# Reading a nanobody interface with an HxlR-type protein

The starting design is a nanobody (VHH) modelled against a mostly helical surface of its target, an HTH hxlR-type domain-containing protein from Bacteroidota. All structures and binding effects here are computed predictions, and none comes from experiment.

Target sequence: MAKDFSKKKLCTDRCPLRIVMDRFGDKWSILIIMALSENGIMRFNELSTCIDGISLKVLSSTLRALEEDGFITRTVYPEVPPRVEYELSSIGHEMVPYIKEISEWAIRNFRTKLL

Starting design: EVQLVESGGGLVQPGGSLRLSCAASGRTSHINSMAWYRQAPGKGRELVAGITRNGRTNYADSVKGRFTISRDNAKNTLYLQMNSLRPEDTAVYYCAALRRFVLHSFLEYDSIFDYWGQGTLVTVSS

Structure prediction before any mutation:
């Protein structure tokens, strides 16, 4: 296979854009971060009712991924039944201003199409 | 489908109080955030107060400390308690509702709301 020496590699496995897309390529991760930023500490059922249209399976898997990547903290209190709470980590909080900026830009630029 | 009906408007003297109500009917389980907007003659529509399903509020600076928004989810009713009314509060007041989750700070953008009431007139005059 011939290689074009003038070609630039746009993105590799260690590319910061690829990391972002791998973790936030769907809307549910962003919506969970926004809900936790807005409401603080939340339980699973609270997140489920807050976020329109998310299935319980998708919510569960997305929360797990966000916790693994360090964007949220999951706390289990030993009650009967156990109380499980979610909140943003410090890295999760740092992302919020960027999400707000993109959202406000979209509101301003697509206002006519939203009607 | 969701229908919103405002009530409680009327004529009141400066310094007086008035309580607006907005009754929601239809598929009300889908409502997330609600808000009161107002429009004075010759002016654009502006947020008065908004409230999310979880109780977060957003007030216009001009009404902070004088107006209180609240909602009764069991009755599907939104309220606006208006105290220390001024002539510049004279406007048609509209109830609005939104299905989707948004940050409470976004409730100032009228284009995001899915449902609107017909409005109720509030006149503050001697």
């Amino acid at each position: 296979m011939a290689k074009d020496f003038s070609k630039k590699k746009l993105c590799t496995d260690r590319c910061p854009l690829r990391i972002v897309m791998d973790r936030f390529g769907d809307k549910w991760s962003i919506l969970i971060i926004m809900a936790l930023s807005e409401n603080g500490i939340m339980r699973f059922n609270e997140l489920s009712t807050c976020i329109d249209g998310i299935s319980l399976k998708v919510l569960s898997s997305t929360l797990r991924a966000l916790e693994e990547d360090g964007f949220i903290t999951r706390t289990v209190y030993p009650e009967v039944p156990p109380r499980v709470e979610y909140e943003l980590s410090s890295i999760g909080h740092e992302m919020v201003p960027y999400i707000k900026e993109i959202s406000e830009w979209a509101i301003r630029n697509f206002r006519t199409k939203l009607l | 489908e969701v229908q919103l009906v405002e009530s409680g408007g009327g004529l009141v003297q400066p310094g007086g109080s008035l309580r607006l109500s907005c009754a929601a009917s239809g598929r009300t389980s889908h409502i997330n955030s609600m808000a009161w907007y107002r429009q004075a003659p010759g002016k654009g529509r502006e947020l008065v107060a908004g409230i999310t399903r979880n109780g977060r509020t957003n007030y216009a600076d001009s009404v902070k400390g004088r107006f209180t928004i609240s909602r009764d989810n069991a009755k599907n009713t939104l309220y606006l308690q208006m105290n220390s009314l001024r002539p510049e509060d004279t406007a048609v007041y509209y109830c609005a509702a939104l299905r989707r989750f948004v940050l409470h700070s976004f409730l100032e953008y009228d284009s995001i709301f899915d449902y609107w009431g017909q409005g109720t007139l509030v006149t503050v005059s001697s």

Residues are numbered sequentially along each chain, without an antibody numbering scheme. In the binder's CDR3, Phe101 and Leu103 lie against the helix carrying target Met34 and Glu38, while Phe106, Tyr109 and Ile112 gather around target Ile107. Binder Arg99 forms a salt bridge with target Asp52, and CDR1 and CDR2 add hydrogen bonds to the target's backbone. This design is the first running best.

## p.His104Leu

Binder His104, in CDR3, rests against target Glu38 and hydrogen-bonds to it through both backbone and side chain. How does leucine compare?

Result: The mutant ranks lower, with no reliable pose. Leucine's side chain cannot hydrogen-bond, which probably leaves the target's carboxylate short of a partner.

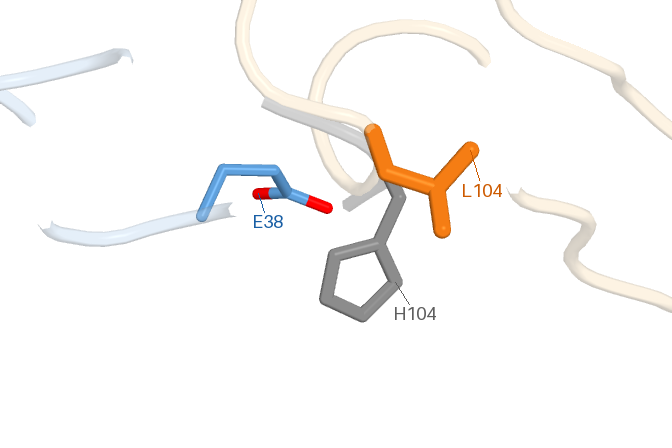
Binder p.His104Leu beside target Glu38, with the old side chain gray, the new one orange and the target blue. Each close-up shows one of several predicted models, with close polar atoms joined by dashes; some don't hold up in repeat predictions, and the text doesn't count them.

## p.Arg56Lys + p.Phe101Asp

Binder Arg56, in CDR2, touches target Glu38 and hydrogen-bonds to its backbone. Binder Phe101 covers target Met34, Ala35, Glu38 and Cys50. What do lysine and aspartate do here?

Result: This pair ranks lower and cannot be placed with confidence. An acid on a largely nonpolar patch beside target Glu38 is plausibly costly, though neither mutation is isolated.

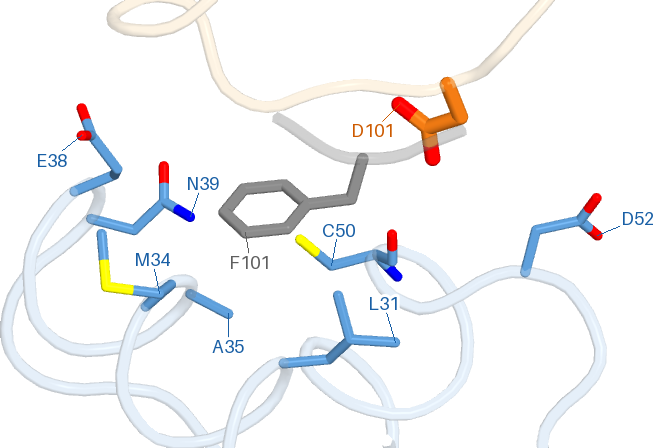
Binder p.Phe101Asp with target Met34, Ala35, Glu38 and Cys50.

## p.Arg56Leu + p.Phe101Val

What if the same two binder residues, both touching target Glu38, become aliphatic?

Result: The design ranks lower, and its pose is uncertain. Leucine lacks arginine's hydrogen-bond donors and valine may fit the patch poorly, so either could contribute.

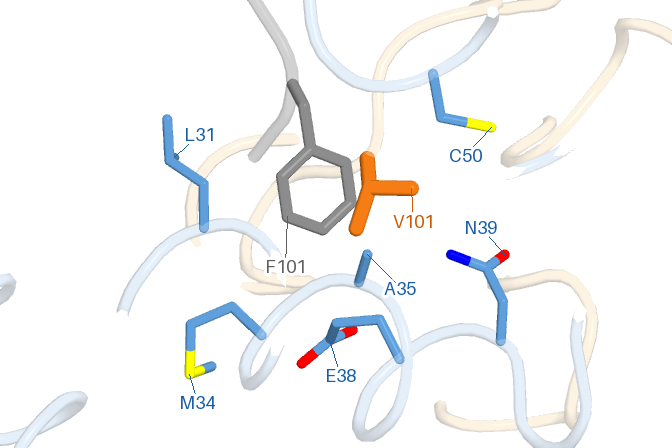
Binder p.Phe101Val with target Met34, Ala35, Glu38 and Cys50.

## p.Phe101Val + p.Ser111Trp

Binder Phe101 shrinks over the patch around target Ala35, while binder Ser111, a CDR3 residue touching target Arg111, grows. How does this redistribution of bulk fare?

Result: It ranks lower, without a dependable pose. Valine is shared with the previous mutant, but crowding by tryptophan is also possible.

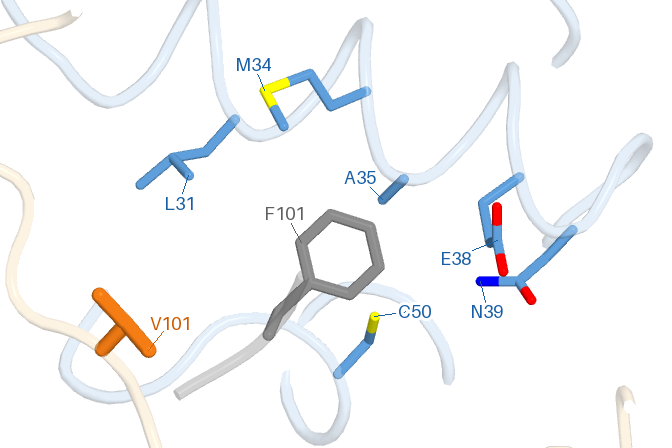
Binder p.Phe101Val laid onto the earlier pose, near target Met34, Ala35 and Cys50.

## p.Arg53Phe + p.Ser111Glu

Binder Arg53, in CDR2, hydrogen-bonds to the backbone of target Thr49, and binder Ser111 meets target Arg111. What follows from an aromatic ring and an acid?

Result: The mutant ranks lower, and no convincing pose emerges. Phenylalanine cannot supply that hydrogen bond, which may outweigh any attraction between glutamate and the target's arginine.

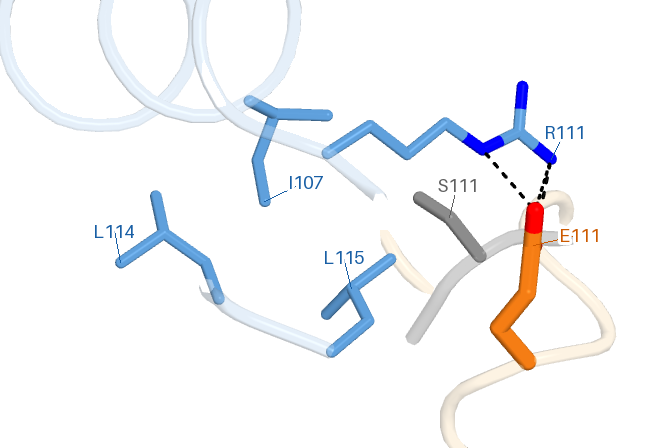
Binder p.Ser111Glu with target Ile107, Arg111, Leu114 and Leu115.

## p.Arg100Gln + p.Ser105Asp

In CDR3, binder Arg100 has no steady contact, and binder Ser105 only grazes target Lys100. What happens when one loses a positive charge and the other gains a negative one?

Result: The pair ranks higher and becomes the running best. Binder Gln100 hydrogen-bonds to the backbone of target Asp52, and binder Asp105 forms a salt bridge with target Lys100. Either new contact, or both, could explain the gain.

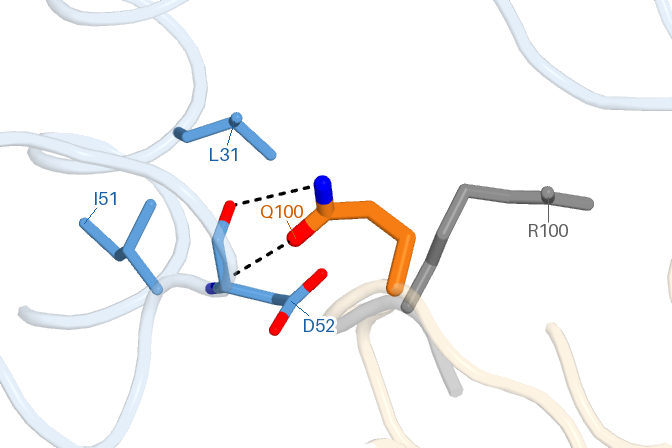
Binder p.Arg100Gln with target Leu31, Ile51 and Asp52.

## p.Arg53Ser + p.Asn54Ser

Binder Arg53 bonds to the backbone of target Thr49, and its CDR2 neighbour Asn54 leans on target Asn39. How do two serines compare?

Result: They rank far lower, leaving the pose unresolved. Serine is polar but may be too short to reach the same partners.

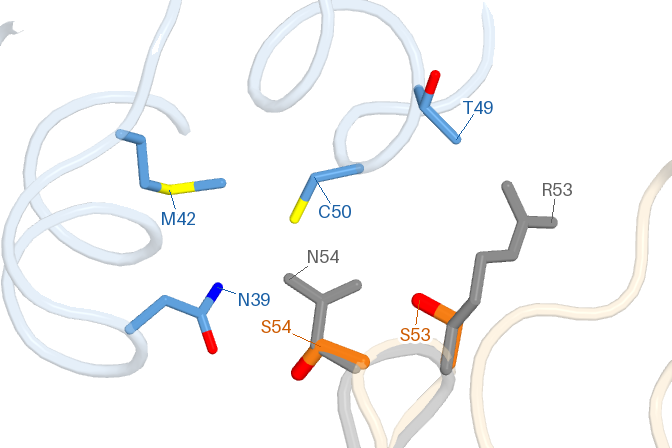
Binder p.Arg53Ser + p.Asn54Ser laid onto the earlier pose, near target Asn39 and Thr49.

## p.Leu103Lys + p.Ser111Arg

Binder Leu103 nestles among target Met34, Glu38 and Lys100, while binder Ser111 now brushes target Ile107 and Lys113. What is the effect of making both basic?

Result: The mutant ranks far lower and has no trustworthy pose. Both new charges would sit near target lysines, so repulsion is plausible, as is a loss of nonpolar packing.

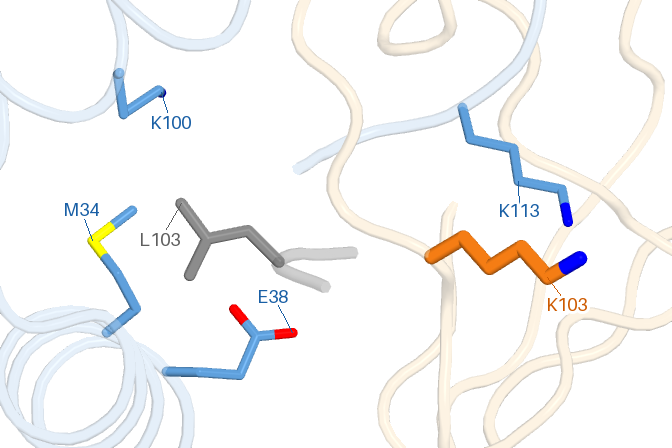
Binder p.Leu103Lys laid onto the earlier pose, near target Met34, Glu38 and Lys100.

## p.Gln100Phe + p.Ile112Gln

Binder Gln100 bonds to the backbone of target Asp52, and binder Ile112 sits against target Ile107. What if the polar position turns nonpolar and the nonpolar one polar?

Result: This exchange ranks far lower, with no clear placement. It probably sacrifices a hydrogen bond and a hydrophobic contact together.

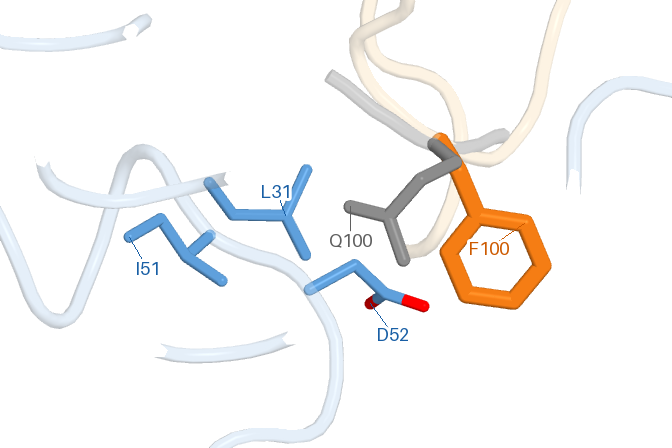
Binder p.Gln100Phe laid onto the earlier pose, near target Leu31, Ile51 and Asp52.

## p.Ser111Lys

Binder Ser111 makes only glancing contact with target Ile107 and Lys113. How does lysine alone fare?

Result: The single mutation ranks far lower and yields no reliable pose. A long, positive side chain may be crowded or repelled near target Arg111 and Lys113. Even a lightly engaged position can be sensitive.

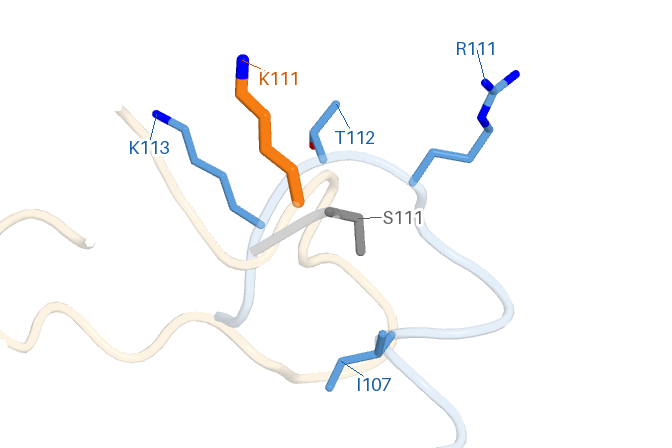
Binder p.Ser111Lys laid onto the earlier pose, near target Ile107, Arg111 and Lys113.

## p.His30Arg

Binder His30, in CDR1, has no lasting contact with the target. What does arginine change?

Result: The mutant ranks higher and is carried forward. Binder Arg30 forms a salt bridge with target Asp52, and binder Gln100 now also presses against that residue. Arginine's reach and dependable positive charge likely suit this acidic loop position.

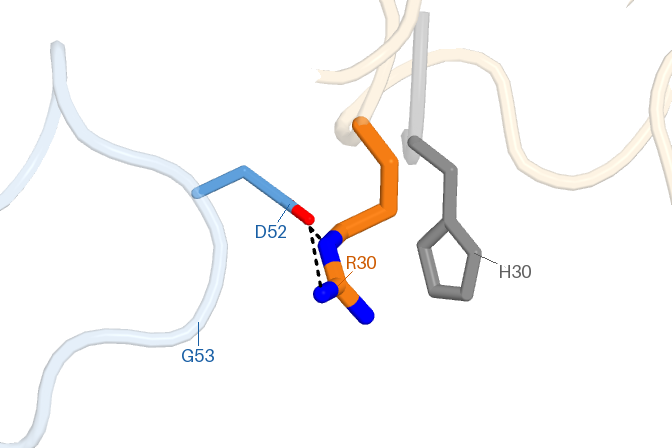
Binder p.His30Arg with target Asp52 and Gly53.

## p.Phe101Pro

Binder Phe101 still covers target Met34, Ala35, Glu38 and Cys50. How does proline's compact ring compare?

Result: The two rank about the same, so the running best keeps phenylalanine. Proline contacts target Leu31, Ala35, Cys50 and Ile51. Binder Arg30 and Arg99 gain packing against target Asp52, and binder Leu103 reaches target Val96, while binder Arg56 loses its packing against target Glu38. These shifts seem to balance, suggesting that an aromatic ring is dispensable.

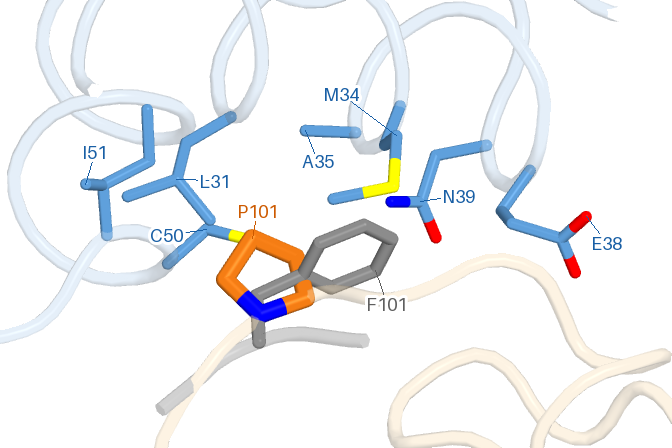
Binder p.Phe101Pro with target Leu31, Met34, Ala35, Cys50 and Ile51.

## p.Leu103Asp + p.Phe106Leu

Binder Leu103 touches target Met34, Glu38 and Lys100, and binder Phe106 lies along target Lys100, Ser103 and Glu104. Where do aspartate and leucine leave the design?

Result: It ranks far lower, and its placement is uncertain. Aspartate may be repelled by target Glu38, and leucine may cover less of the helix than phenylalanine does.

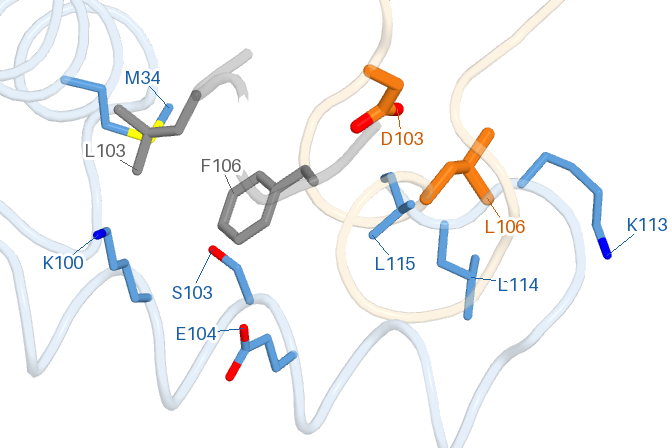
Binder p.Leu103Asp + p.Phe106Leu laid onto the earlier pose, near target Met34, Lys100, Ser103 and Glu104.

## p.Phe101Pro + p.Glu108Lys

Binder Phe101 occupies the patch around target Ala35 and Cys50, whereas binder Glu108, also in CDR3, has no steady partner. What happens when proline comes with a charge reversal?

Result: The combination ranks higher and becomes the running best. Proline again meets target Leu31, Ala35, Cys50 and Ile51, and binder Lys108 just reaches target Glu104. Binder Arg99 and Leu103 add packing against target Asp52 and Val96 respectively, while binder Arg56 loses its bond to the backbone of target Glu38. Since proline alone is neutral, lysine likely supplies the gain in this setting, perhaps by replacing repulsion from target Glu104 with attraction.

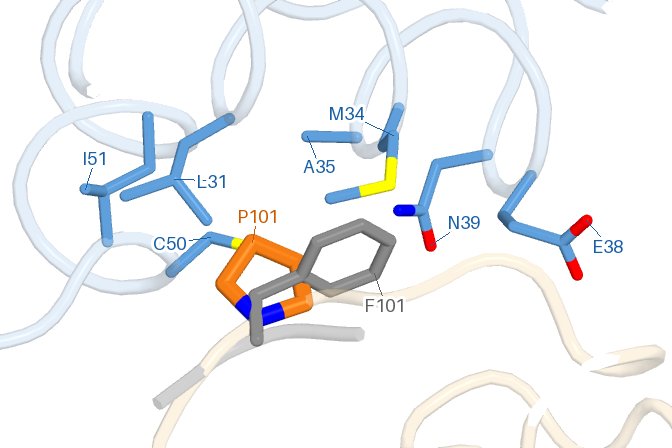
Binder p.Phe101Pro with target Leu31, Ala35, Glu38, Cys50 and Ile51.

## p.Gln100Met + p.Asp110Glu

Binder Gln100 now touches target Leu31 and Asp52, bonding to the latter's backbone. Binder Asp110, in CDR3, has no stable contact. How do methionine and glutamate fare?

Result: Together they rank far lower. Methionine touches target Leu31 and Leu115, glutamate finds no steady partner, and binder Arg99 loses its packing against target Asp52. Losing glutamine's hydrogen bond is a likely cause, though it is not isolated.

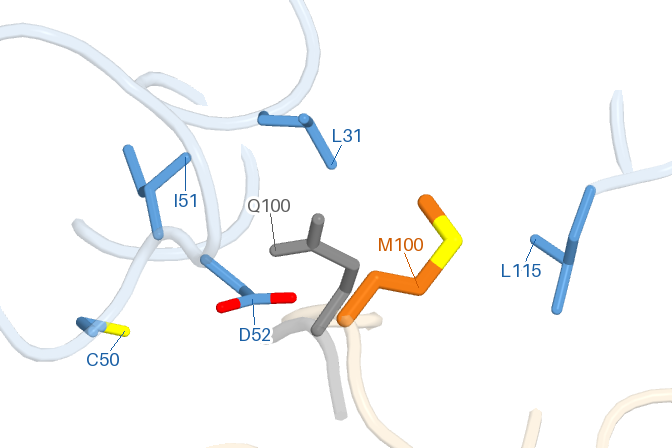
Binder p.Gln100Met with target Leu31, Asp52 and Leu115.

## p.Pro101Ala + p.Asp105Glu

Binder Pro101 fits against target Leu31, Ala35, Cys50 and Ile51, and binder Asp105 has its salt bridge with target Lys100. What comes of trimming one and lengthening the other?

Result: The mutant ranks far lower. Alanine retains only target Ala35 and Cys50. The backbone of that cysteine gains hydrogen bonds with binder Ala101 and Gln100 but loses one with binder Asn32, and Gln100 stops packing against target Asp52. Binder Glu105 touches target Lys100 without a salt bridge and lies close to target Glu38. Thinner packing and charge repulsion may both contribute.

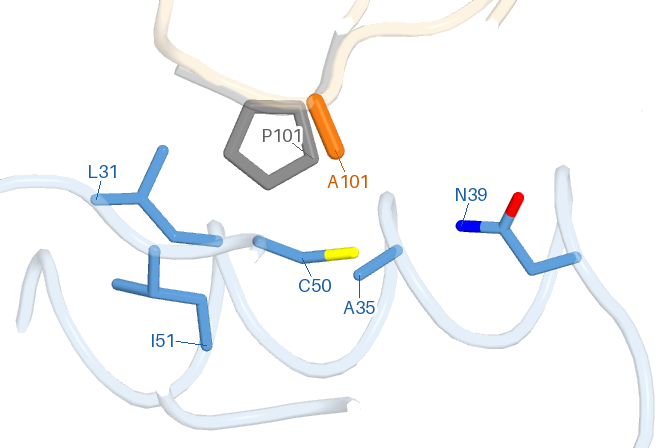
Binder p.Pro101Ala with target Leu31, Ala35, Cys50 and Ile51.

## p.Asn54Tyr + p.Leu103Asp

Binder Asn54 now hydrogen-bonds to target Asn39 and the backbone of target Glu38. Binder Leu103 sits among target Met34, Glu38, Val96 and Lys100. How do tyrosine and aspartate compare?

Result: This pair ranks far lower, without a credible pose. As before, a charge may be ill suited to leucine's partly nonpolar niche, and bulky tyrosine could disrupt the CDR2 hydrogen bonds.

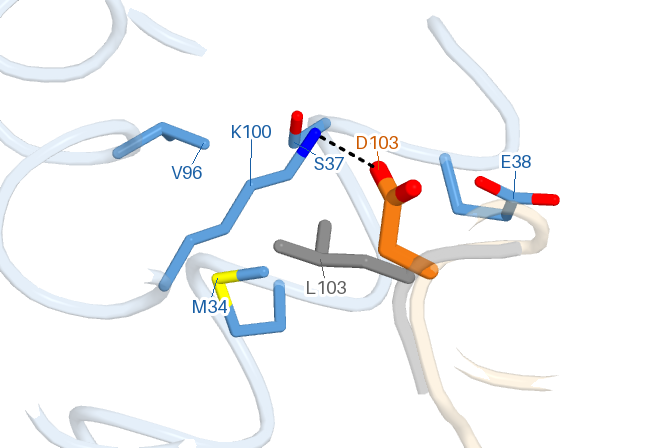
Binder p.Leu103Asp with target Met34, Glu38, Val96 and Lys100.

## p.Arg56Ala + p.Ser111Asp

Binder Arg56 now forms a salt bridge with target Glu38, while binder Ser111 skims target Ile107 and Arg111. What if the first loses its charge and the second gains one?

Result: The design ranks far lower. Alanine scarcely reaches target Glu38, while aspartate rests against target Arg111 and forms a salt bridge with it. The lost bridge may matter more than the new one, although aspartate could carry its own cost.

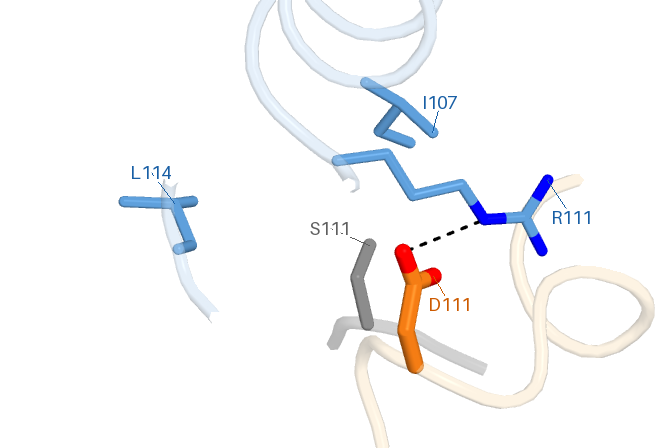
Binder p.Ser111Asp with target Ile107, Arg111 and Leu114.

## The overall best design

The best design carries p.His30Arg + p.Arg100Gln + p.Phe101Pro + p.Ser105Asp + p.Glu108Lys. It ranks far higher than the start, and its interface is predicted with moderate confidence.

Final sequence: EVQLVESGGGLVQPGGSLRLSCAASGRTSRINSMAWYRQAPGKGRELVAGITRNGRTNYADSVKGRFTISRDNAKNTLYLQMNSLRPEDTAVYYCAALRQPVLHDFLKYDSIFDYWGQGTLVTVSS

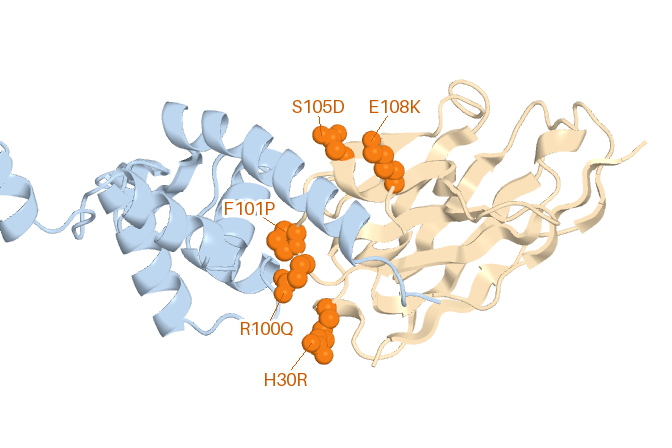
The final complex, with the target pale blue, the binder pale orange and side chains that differ from the start as orange spheres.

## What this target wants from a binder

The predictions favor a nonpolar core ringed by matched polar groups. Binder Pro101 and Leu103 cover target Leu31, Met34, Ala35, Cys50, Ile51 and Val96, while the aromatic binder residues Phe106 and Tyr109 line the helix from target Lys100 to Ile107.

Two target acids organize the polar contacts: Asp52 takes binder Arg30, Arg99 and Gln100, and Glu38 takes binder Asn54, Arg56 and His104. These positions favor positive charges or hydrogen-bond donors with enough reach. Binder Asn32 bonds to the backbone of target Cys50. A short acid at binder position 105 appears to suit target Lys100, and a lysine at binder position 108 to suit target Glu104.

The predictions argue most directly against leucine at binder position 104 and lysine at 111, where every mutant that replaces serine ranks lower. Paired mutations also suggest avoiding a charge at binder position 103, a nonpolar residue at 100, aspartate, valine or alanine at 101, and the loss of CDR2's longer polar side chains.